# Tuning a nanobody against a Deferribacter STAS/SEC14 protein

The target is a STAS/SEC14 domain-containing protein from Deferribacter.

Target sequence: MDRLQVISHKGKTIIYLDFSKATPMEFYQLIEEGKKVISSLQKGSVYTLVNVTDLMGGKEQQLALKDFAEHNKPFVKVGAVVGVTGWRKAVYSLILRLTGRKNLKLCNTLEEAKDWLATQ

Starting nanobody: QVQLVESGGGLVQAGGTLKLSCAASGSIADMLSLAWYRQAPGKQRELVASISSSGKPAYADSVKGRFTISKDNAENTLYLRMNSLKPEDTAVYYCKAKTFPDLELDNYWGQGTQVTVSS

Predicted complex (target, then binder):
């Protein structure tokens, strides 16, 4: 299954980005593909679902995620994120503060995230 | 539909160099991503190197520093320069293109080219 997918859920088109357990190579490939897809869509229109479950990475990957969030900001209407646990919550909050992203929601499961996105 | 044709494979002694080419039947400038994969006998196909639409490369740890991916948008060709080849690099090498027309993800594969590295 491709890590980048287009999901149709209850009438909503969602761009799904599966970073779960990604190796560094898979991680950076998905970042670049995600940037291209998201920037090809109308500004303010994109619904995203990002899965970072068990994503291992250090400072370099954290900076890349900040850059990714910043790049996507003008295109995303609303986004959901799953898999942010433990110490990663502090990194998530810092990325939101540094990028000014206010349109992301932490969800516990992919199904919860899809259902929430469909109400938006 | 995109057709991909690999060339440049062959038999080479350890420590040698090969340059693989992948000719595309259409523009590669619009591709979401381009990549080289390889499959050794009895193993799963693995990602070796990728290059984004903006030209950013990425490499598997096993080839980093030895392999270089590049593309020529004018010639619609993807390349893999392989230096310091080792017997464990022996595999069929595949070119892959990913496109995203109208929110539909399409994956295209070449037929592969054999690389054999003798000790």
């Amino acid at each position: 299954m491709d890590r980048l997918q287009v999901i149709s859920h209850k009438g909503k088109t969602i761009i799904y980005l599966d970073f779960s357990k990604a190796t560094p190579m898979e991680f950076y490939q998905l970042i670049e593909e995600g940037k291209k897809v998201i920037s090809s869509l109308q500004k303010g229109s994109v619904y995203t679902l990002v899965n970072v479950t068990d994503l291992m990475g250090g400072k370099e990957q954290q900076l890349a995620l900040k850059d990714f969030a910043e790049h996507n900001k003008p295109f995303v209407k609303v986004g959901a994120v799953v898999g942010v646990t433990g110490w990663r919550k502090a990194v998530y909050s810092l990325i939101l503060r540094l990028t000014g992203r206010k349109n992301l929601k932490l969800c516990n499961t992919l199904e919860e995230a899809k259902d929430w996105l469909a109400t938006q | 539909q995109v057709q991909l044709v690999e060339s440049g494979g062959g038999l080479v002694q350890a420590g040698g160099t090969l340059k693989l080419s992948c000719a595309a039947s259409g523009s590669i400038a619009d591709m979401l991503s381009l990549a080289w994969y390889r499959q050794a006998p009895g193993k799963q196909r693995e990602l070796v190197a990728s290059i984004s639409s903006s030209g950013k490369p990425a490499y598997a740890d096993s080839v980093k520093g030895r392999f270089t991916i590049s593309k020529d948008n004018a010639e619609n060709t993807l390349y893999l320069r392989m230096n310091s080849l080792k017997p464990e690099d022996t595999a069929v090498y595949y070119c892959k293109a990913k496109t995203f027309p109208d929110l539909e993800l399409d994956n295209y594969w070449g037929q592969g080219t054999q690389v054999t590295v003798s000790s």

All the structures and binding outcomes described here come from computation, and none has been measured.

## Step 1: L105R

The nanobody's L105, in CDR3, rests against target D2. Changing it to arginine is predicted to be damaging. R105 finds no stable partner and the nanobody shifts: its K56 and K98 lose their salt bridges to target E32 and E33, and its F100 leaves target V6. A long, charged side chain seems to fit poorly here despite the nearby aspartate. The starting design remains the parent sequence.

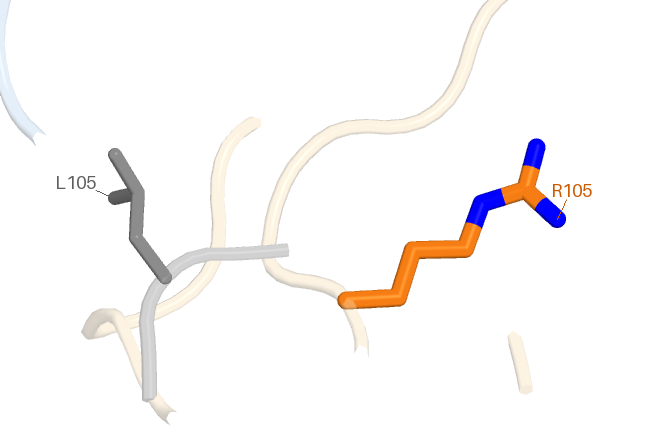
L105R, with the old binder laid onto the new pose, the old side chain gray and the new one orange; target residues, blue in other close-ups, are too distant to appear. These views use one predicted model apiece and draw its polar contacts as dashes; the text follows the consensus of the predictions, so the two can differ.

## Step 2: S52D/K56R

In CDR2, S52 and K56 both touch target E32, the lysine forming a salt bridge. The double change is inferior by the score, and the variant cannot be placed reliably on the target. D52 may repel E32, though the arginine could also contribute.

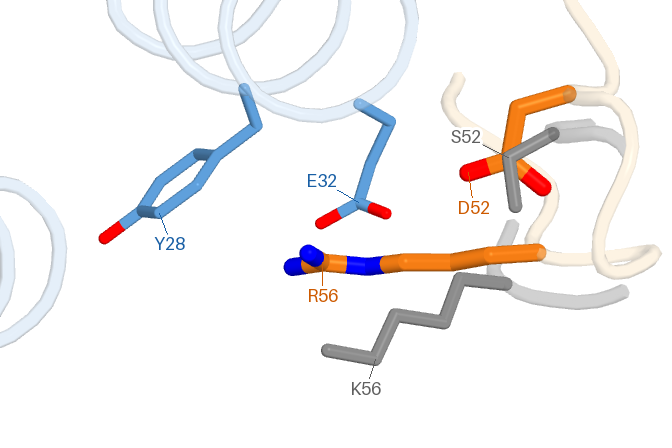
S52D/K56R with target Y28 and E32.

## Step 3: K98M/F100L

In CDR3, K98 forms salt bridges with target D2 and E33, while F100 lies against target V6 and V37. Replacing both is predicted to be severely damaging. No convincing binding arrangement emerges. Methionine removes the positive charge and leucine shrinks the hydrophobic surface, and either loss could be responsible.

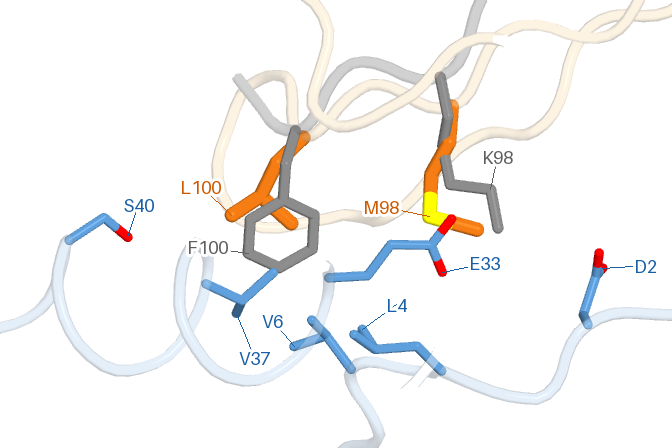
K98M/F100L with target D2, L4, V6, E33, V37 and S40.

## Step 4: S50K

S50 in CDR2 only grazes target M25 and Q29. With lysine here, the design is far inferior by the score and its position on the target becomes uncertain. There is probably too little room for so long a side chain.

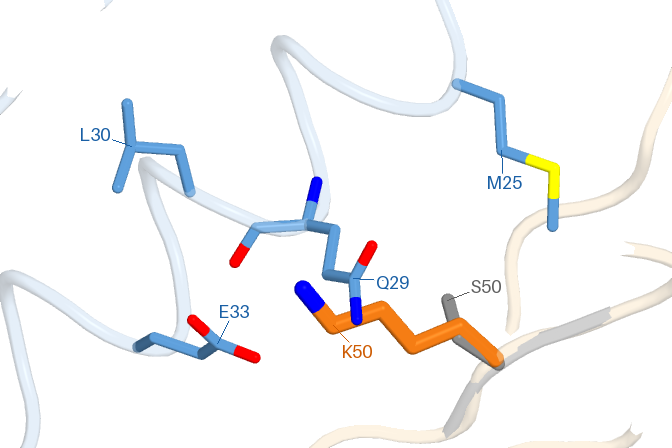
S50K laid onto the parent's pose, with target M25, Q29, L30 and E33.

## Step 5: L32F

L32 in CDR1 sits against a target helix at E33, K36 and V37. Phenylalanine is predicted to be highly damaging, leaving no dependable model of the complex. It is hydrophobic like leucine, but its rigid ring may be too bulky for this spot.

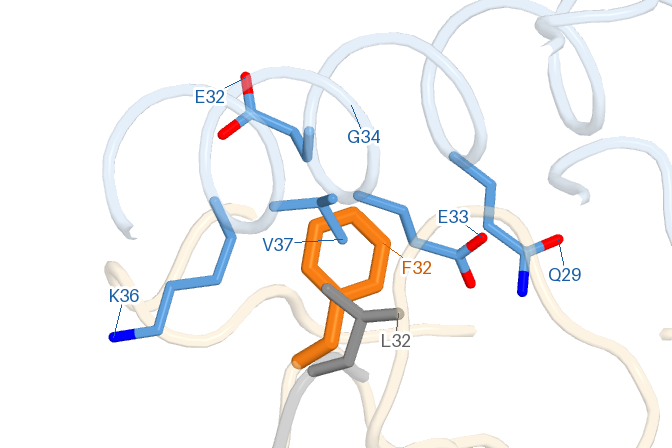
L32F laid onto the parent's pose, with target residues including E33, K36 and V37.

## Step 6: S53Q

The small S53 in CDR2 touches target K36. The glutamine variant is far inferior by the score and has no clear placement. Since both side chains are polar and neutral, the extra length is the likelier problem.

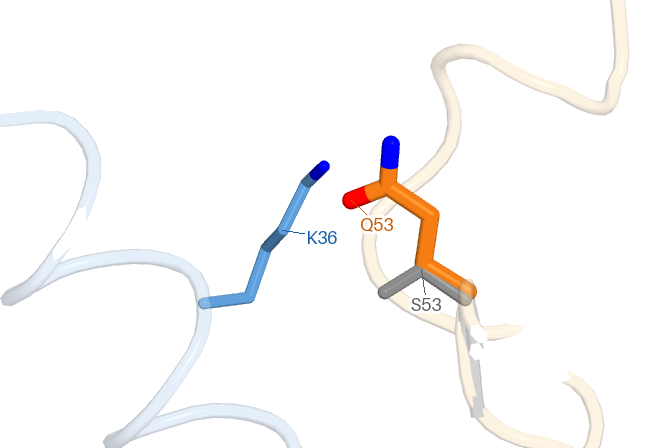
S53Q laid onto the parent's pose, beside target K36.

## Step 7: S53R/L103A

This step changes S53, next to target K36, along with CDR3's L103, which meets target L41. The pair is predicted to be very damaging, and the new contacts cannot be read with confidence. Arginine may crowd or repel K36, while alanine probably gives up hydrophobic contact with L41.

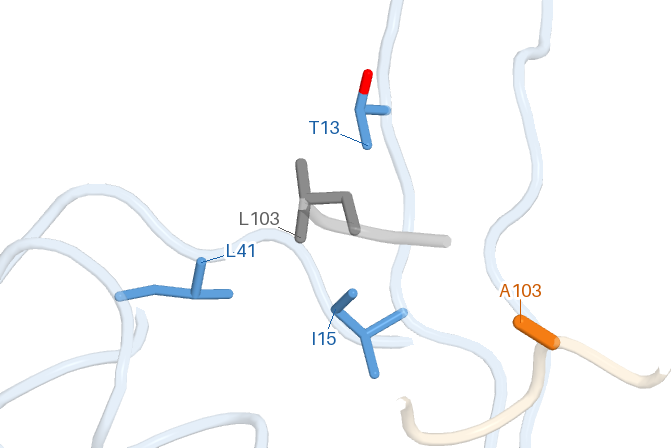
L103A laid onto the parent's pose, with target T13, I15 and L41.

## Step 8: F100W

The ring of the nanobody's F100 covers target V6 and V37. Tryptophan proves inferior by the score. W100 keeps both valines and adds a hydrogen bond to target S40, but the nanobody's S53 stops packing against target K36. The larger ring may nudge the rest of the interface, costing more than the hydrogen bond returns.

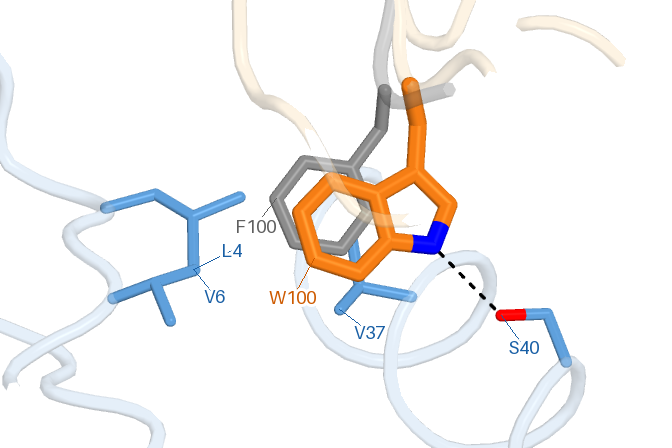
F100W with target L4, V6, V37 and S40.

## Step 9: F100E

Here glutamate replaces the same ring over target V6 and V37. The change is predicted to be severely damaging, with no trustworthy pose. Burying a charge against valines would be costly and would also sacrifice the ring's packing.

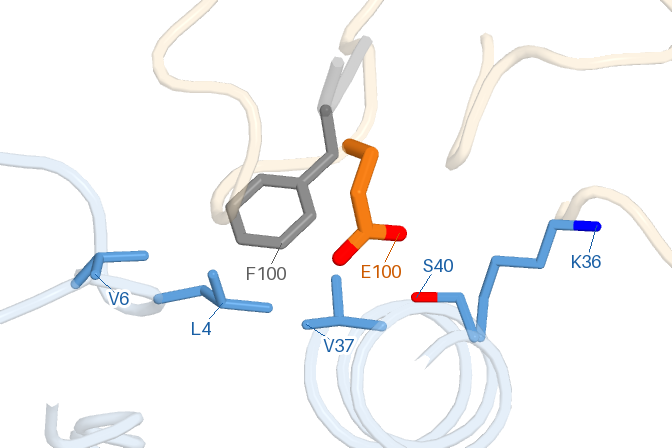
F100E laid onto the parent's pose, with target L4, V6, K36, V37 and S40.

## Step 10: S50T/S52N

In CDR2, S50 lightly brushes target M25 and Q29, and S52 rests on target E32. Enlarging both is inferior by the score. T50 now packs against Q29, but N52 hardly meets E32, and the nanobody's S53 trades its packing on target K36 for a hydrogen bond. Even modest additions may disturb how this loop lies along the helix.

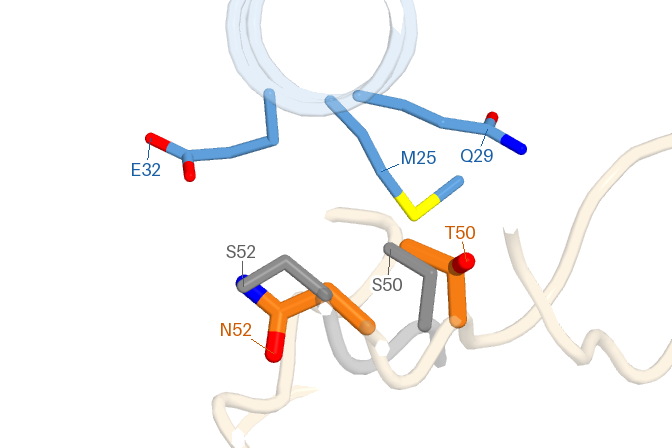
S50T/S52N with target M25, Q29 and E32.

## Step 11: L32W

Tryptophan takes the place of the CDR1 leucine that contacts target E33, K36 and V37. The result is far inferior by the score, and the complex is poorly defined. As with phenylalanine, an aromatic ring appears too big.

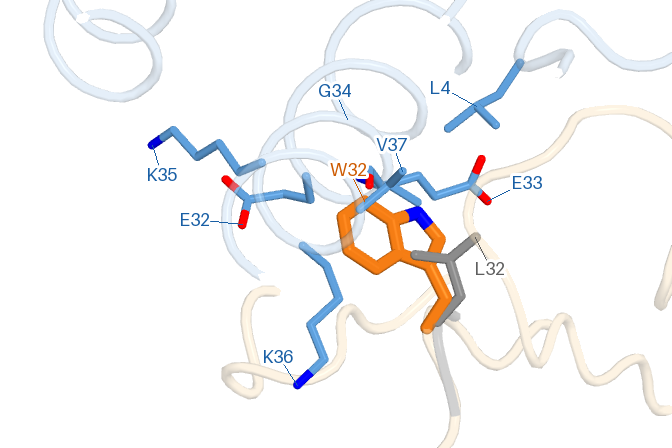
L32W laid onto the parent's pose, with target L4 and E32 through V37.

## Step 12: S50P/K98N

The nanobody's S50 skims target M25 and Q29, while its K98 pairs with target D2 and E33. Changing both is predicted to be highly damaging, and no reliable pose results. Asparagine cannot form salt bridges, and proline may distort the backbone at the start of CDR2; their effects cannot be separated.

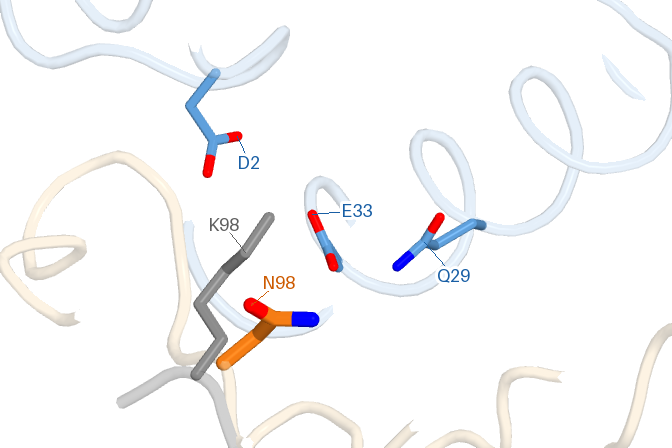
K98N laid onto the parent's pose, with target D2, Q29 and E33.

## Step 13: L32N/F100Y

The nanobody's L32 and F100 share target V37, with L32 also touching E33 and K36, and F100 touching V6. This variant is far inferior by the score and lacks a credible docking position. Both changes add polarity around V37, which plausibly weakens a hydrophobic cluster.

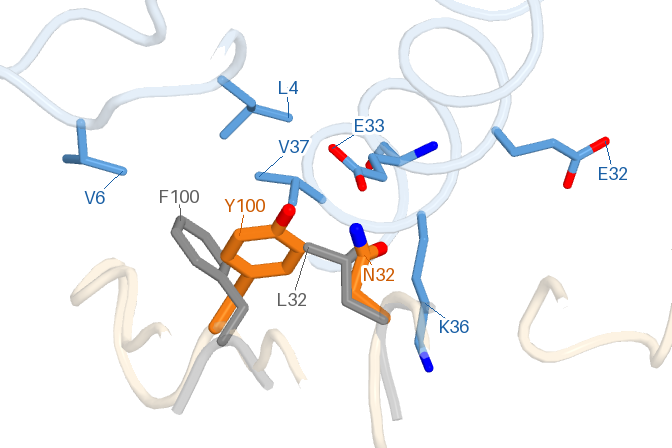
L32N/F100Y with target L4, V6, E32, E33, K36 and V37.

## Step 14: L32K/L105H

In the parent sequence, L32 lies on target E33, K36 and V37, and L105 on target D2. Replacing these leucines is predicted to be very damaging, leaving the binding geometry unresolved. Lysine would bring a charge close to target K36 and V37, and histidine may be too polar for its site.

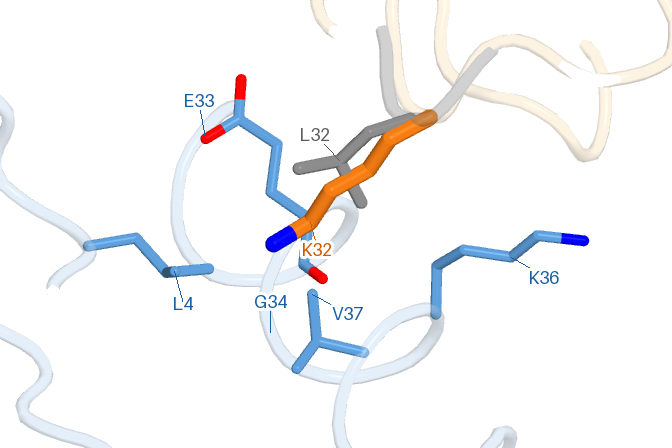
L32K laid onto the parent's pose, with target L4, E33, G34, K36 and V37.

## Step 15: L32N/Y59F

L32, against the target helix, changes together with CDR2's Y59, which makes only glancing contact with target M25. The combination is far inferior by the score, with no well-defined complex. L32N is the likelier cause, given its part in step 13, but neither step isolates it.

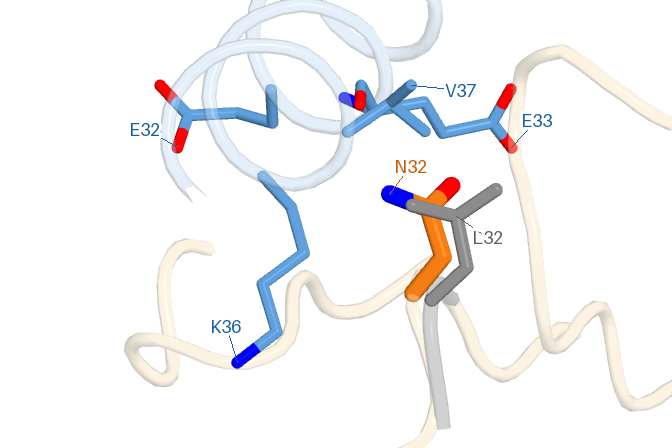
L32N laid onto the parent's pose, with target E32, E33, K36 and V37.

## Step 16: L105I

L105 in CDR3, which touches target D2, becomes its isomer isoleucine. This design is superior by the score and becomes the parent sequence. I105 packs against L4 and V6 on a target strand, while the nanobody's L32 loses contact with target E33. Branching closer to the backbone seems to present the side chain to hydrophobic partners, a setting that would also suit arginine and histidine poorly.

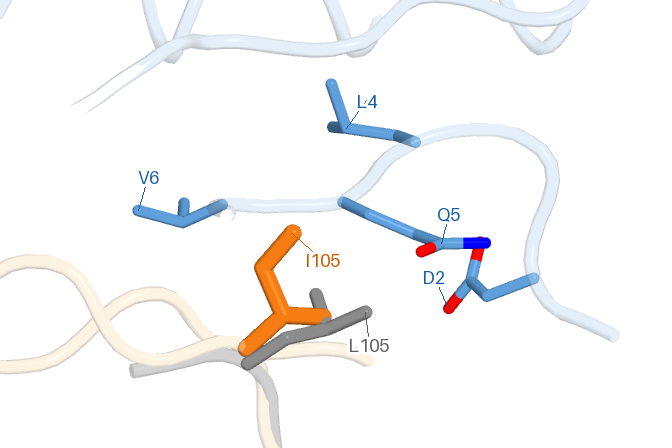
L105I with target D2, L4, Q5 and V6.

## Step 17: D30N/L32I

In CDR1, D30 just brushes target K36, and L32 now rests on target K36 and V37. The pair is predicted to be advantageous, and both changes join L105I in the parent sequence.

N30 still only grazes K36, whereas I32 contacts target L4, E33 and V37. The nanobody's S50 also gains packing on target Q29, and its F100 on target L41. Isoleucine may improve the fit by keeping leucine's size and hydrophobicity in a different shape, although D30N could share the credit.

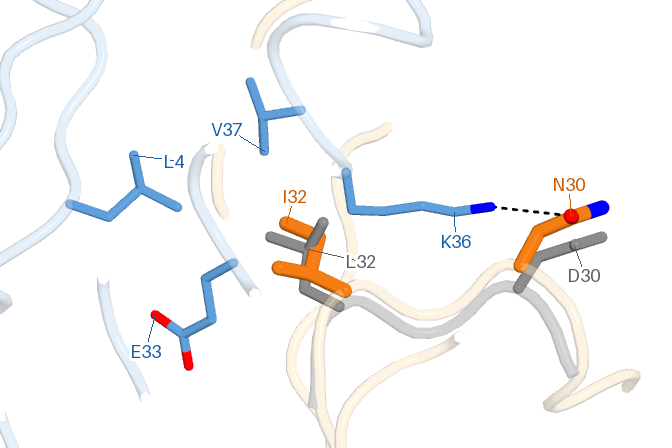
D30N/L32I with target L4, E33, K36 and V37.

## Step 18: G55D/P101Y

Neither G55 in CDR2 nor P101 in CDR3 makes lasting contact with the target. The variant is superior by the score, and both changes are kept. D55 and Y101 have no stable target partners either, though the nanobody's I105 now also reaches target Q5. The contacts do not readily explain the gain; replacing glycine and proline may alter the shapes the loops prefer.

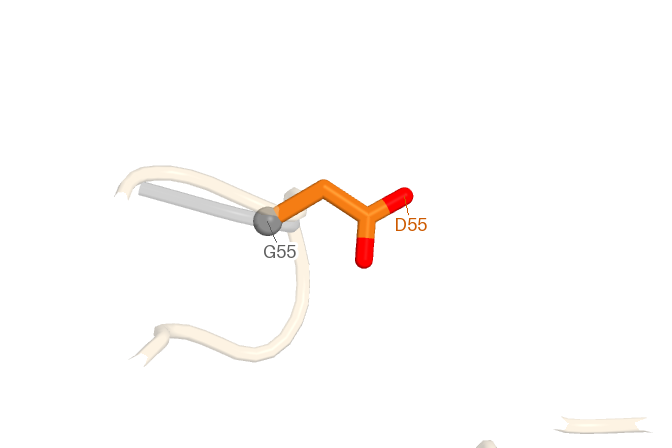
G55D, with no target residue near enough to be drawn.

## The resulting design: D30N/L32I/G55D/P101Y/L105I

The design from step 18 is the best overall, far superior by the score to the starting nanobody, and its interface is predicted with confidence.

Final sequence: QVQLVESGGGLVQAGGTLKLSCAASGSIANMISLAWYRQAPGKQRELVASISSSDKPAYADSVKGRFTISKDNAENTLYLRMNSLKPEDTAVYYCKAKTFYDLEIDNYWGQGTQVTVSS

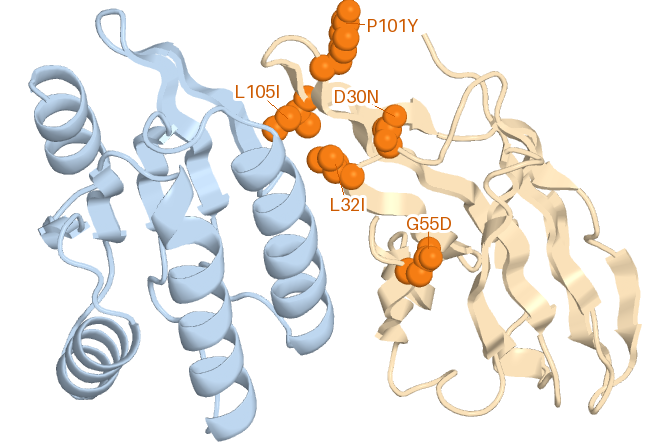
The whole final complex, with the target pale blue, the nanobody pale orange and side chains that differ from the start as orange spheres.

## What this target wants from a binder

The predictions favor closely fitted hydrophobic side chains where the target's strand meets its helix. In the final model, the nanobody's I105 lies along target L4, Q5 and V6, its F100 on V37 and L41, and its I32 on K36 and V37. Isoleucine is favored at 105, a medium-sized aliphatic residue at 32, and phenylalanine over tryptophan or glutamate at 100.

Around that patch, the favored designs meet the target's acidic residues with lysines and hydrogen bonds. The nanobody's K98 forms salt bridges with target D2 and E33, and its K56 with E32, while its S33 and N107 hydrogen-bond to E33 and D2 respectively. Small serines at nanobody positions 50, 52 and 53 appear to let CDR2 sit close to the helix, and the nanobody's L47 and A58 cover target M25.

The predictions argue against aromatic or polar residues at nanobody position 32, glutamate at 100, arginine at 105, longer side chains at the CDR2 serines, and loss of the charge at 98, although several of these lessons rest on paired changes. They favor subtle reshaping of existing hydrophobic contacts, with bolder changes kept to loop positions that do not touch the target.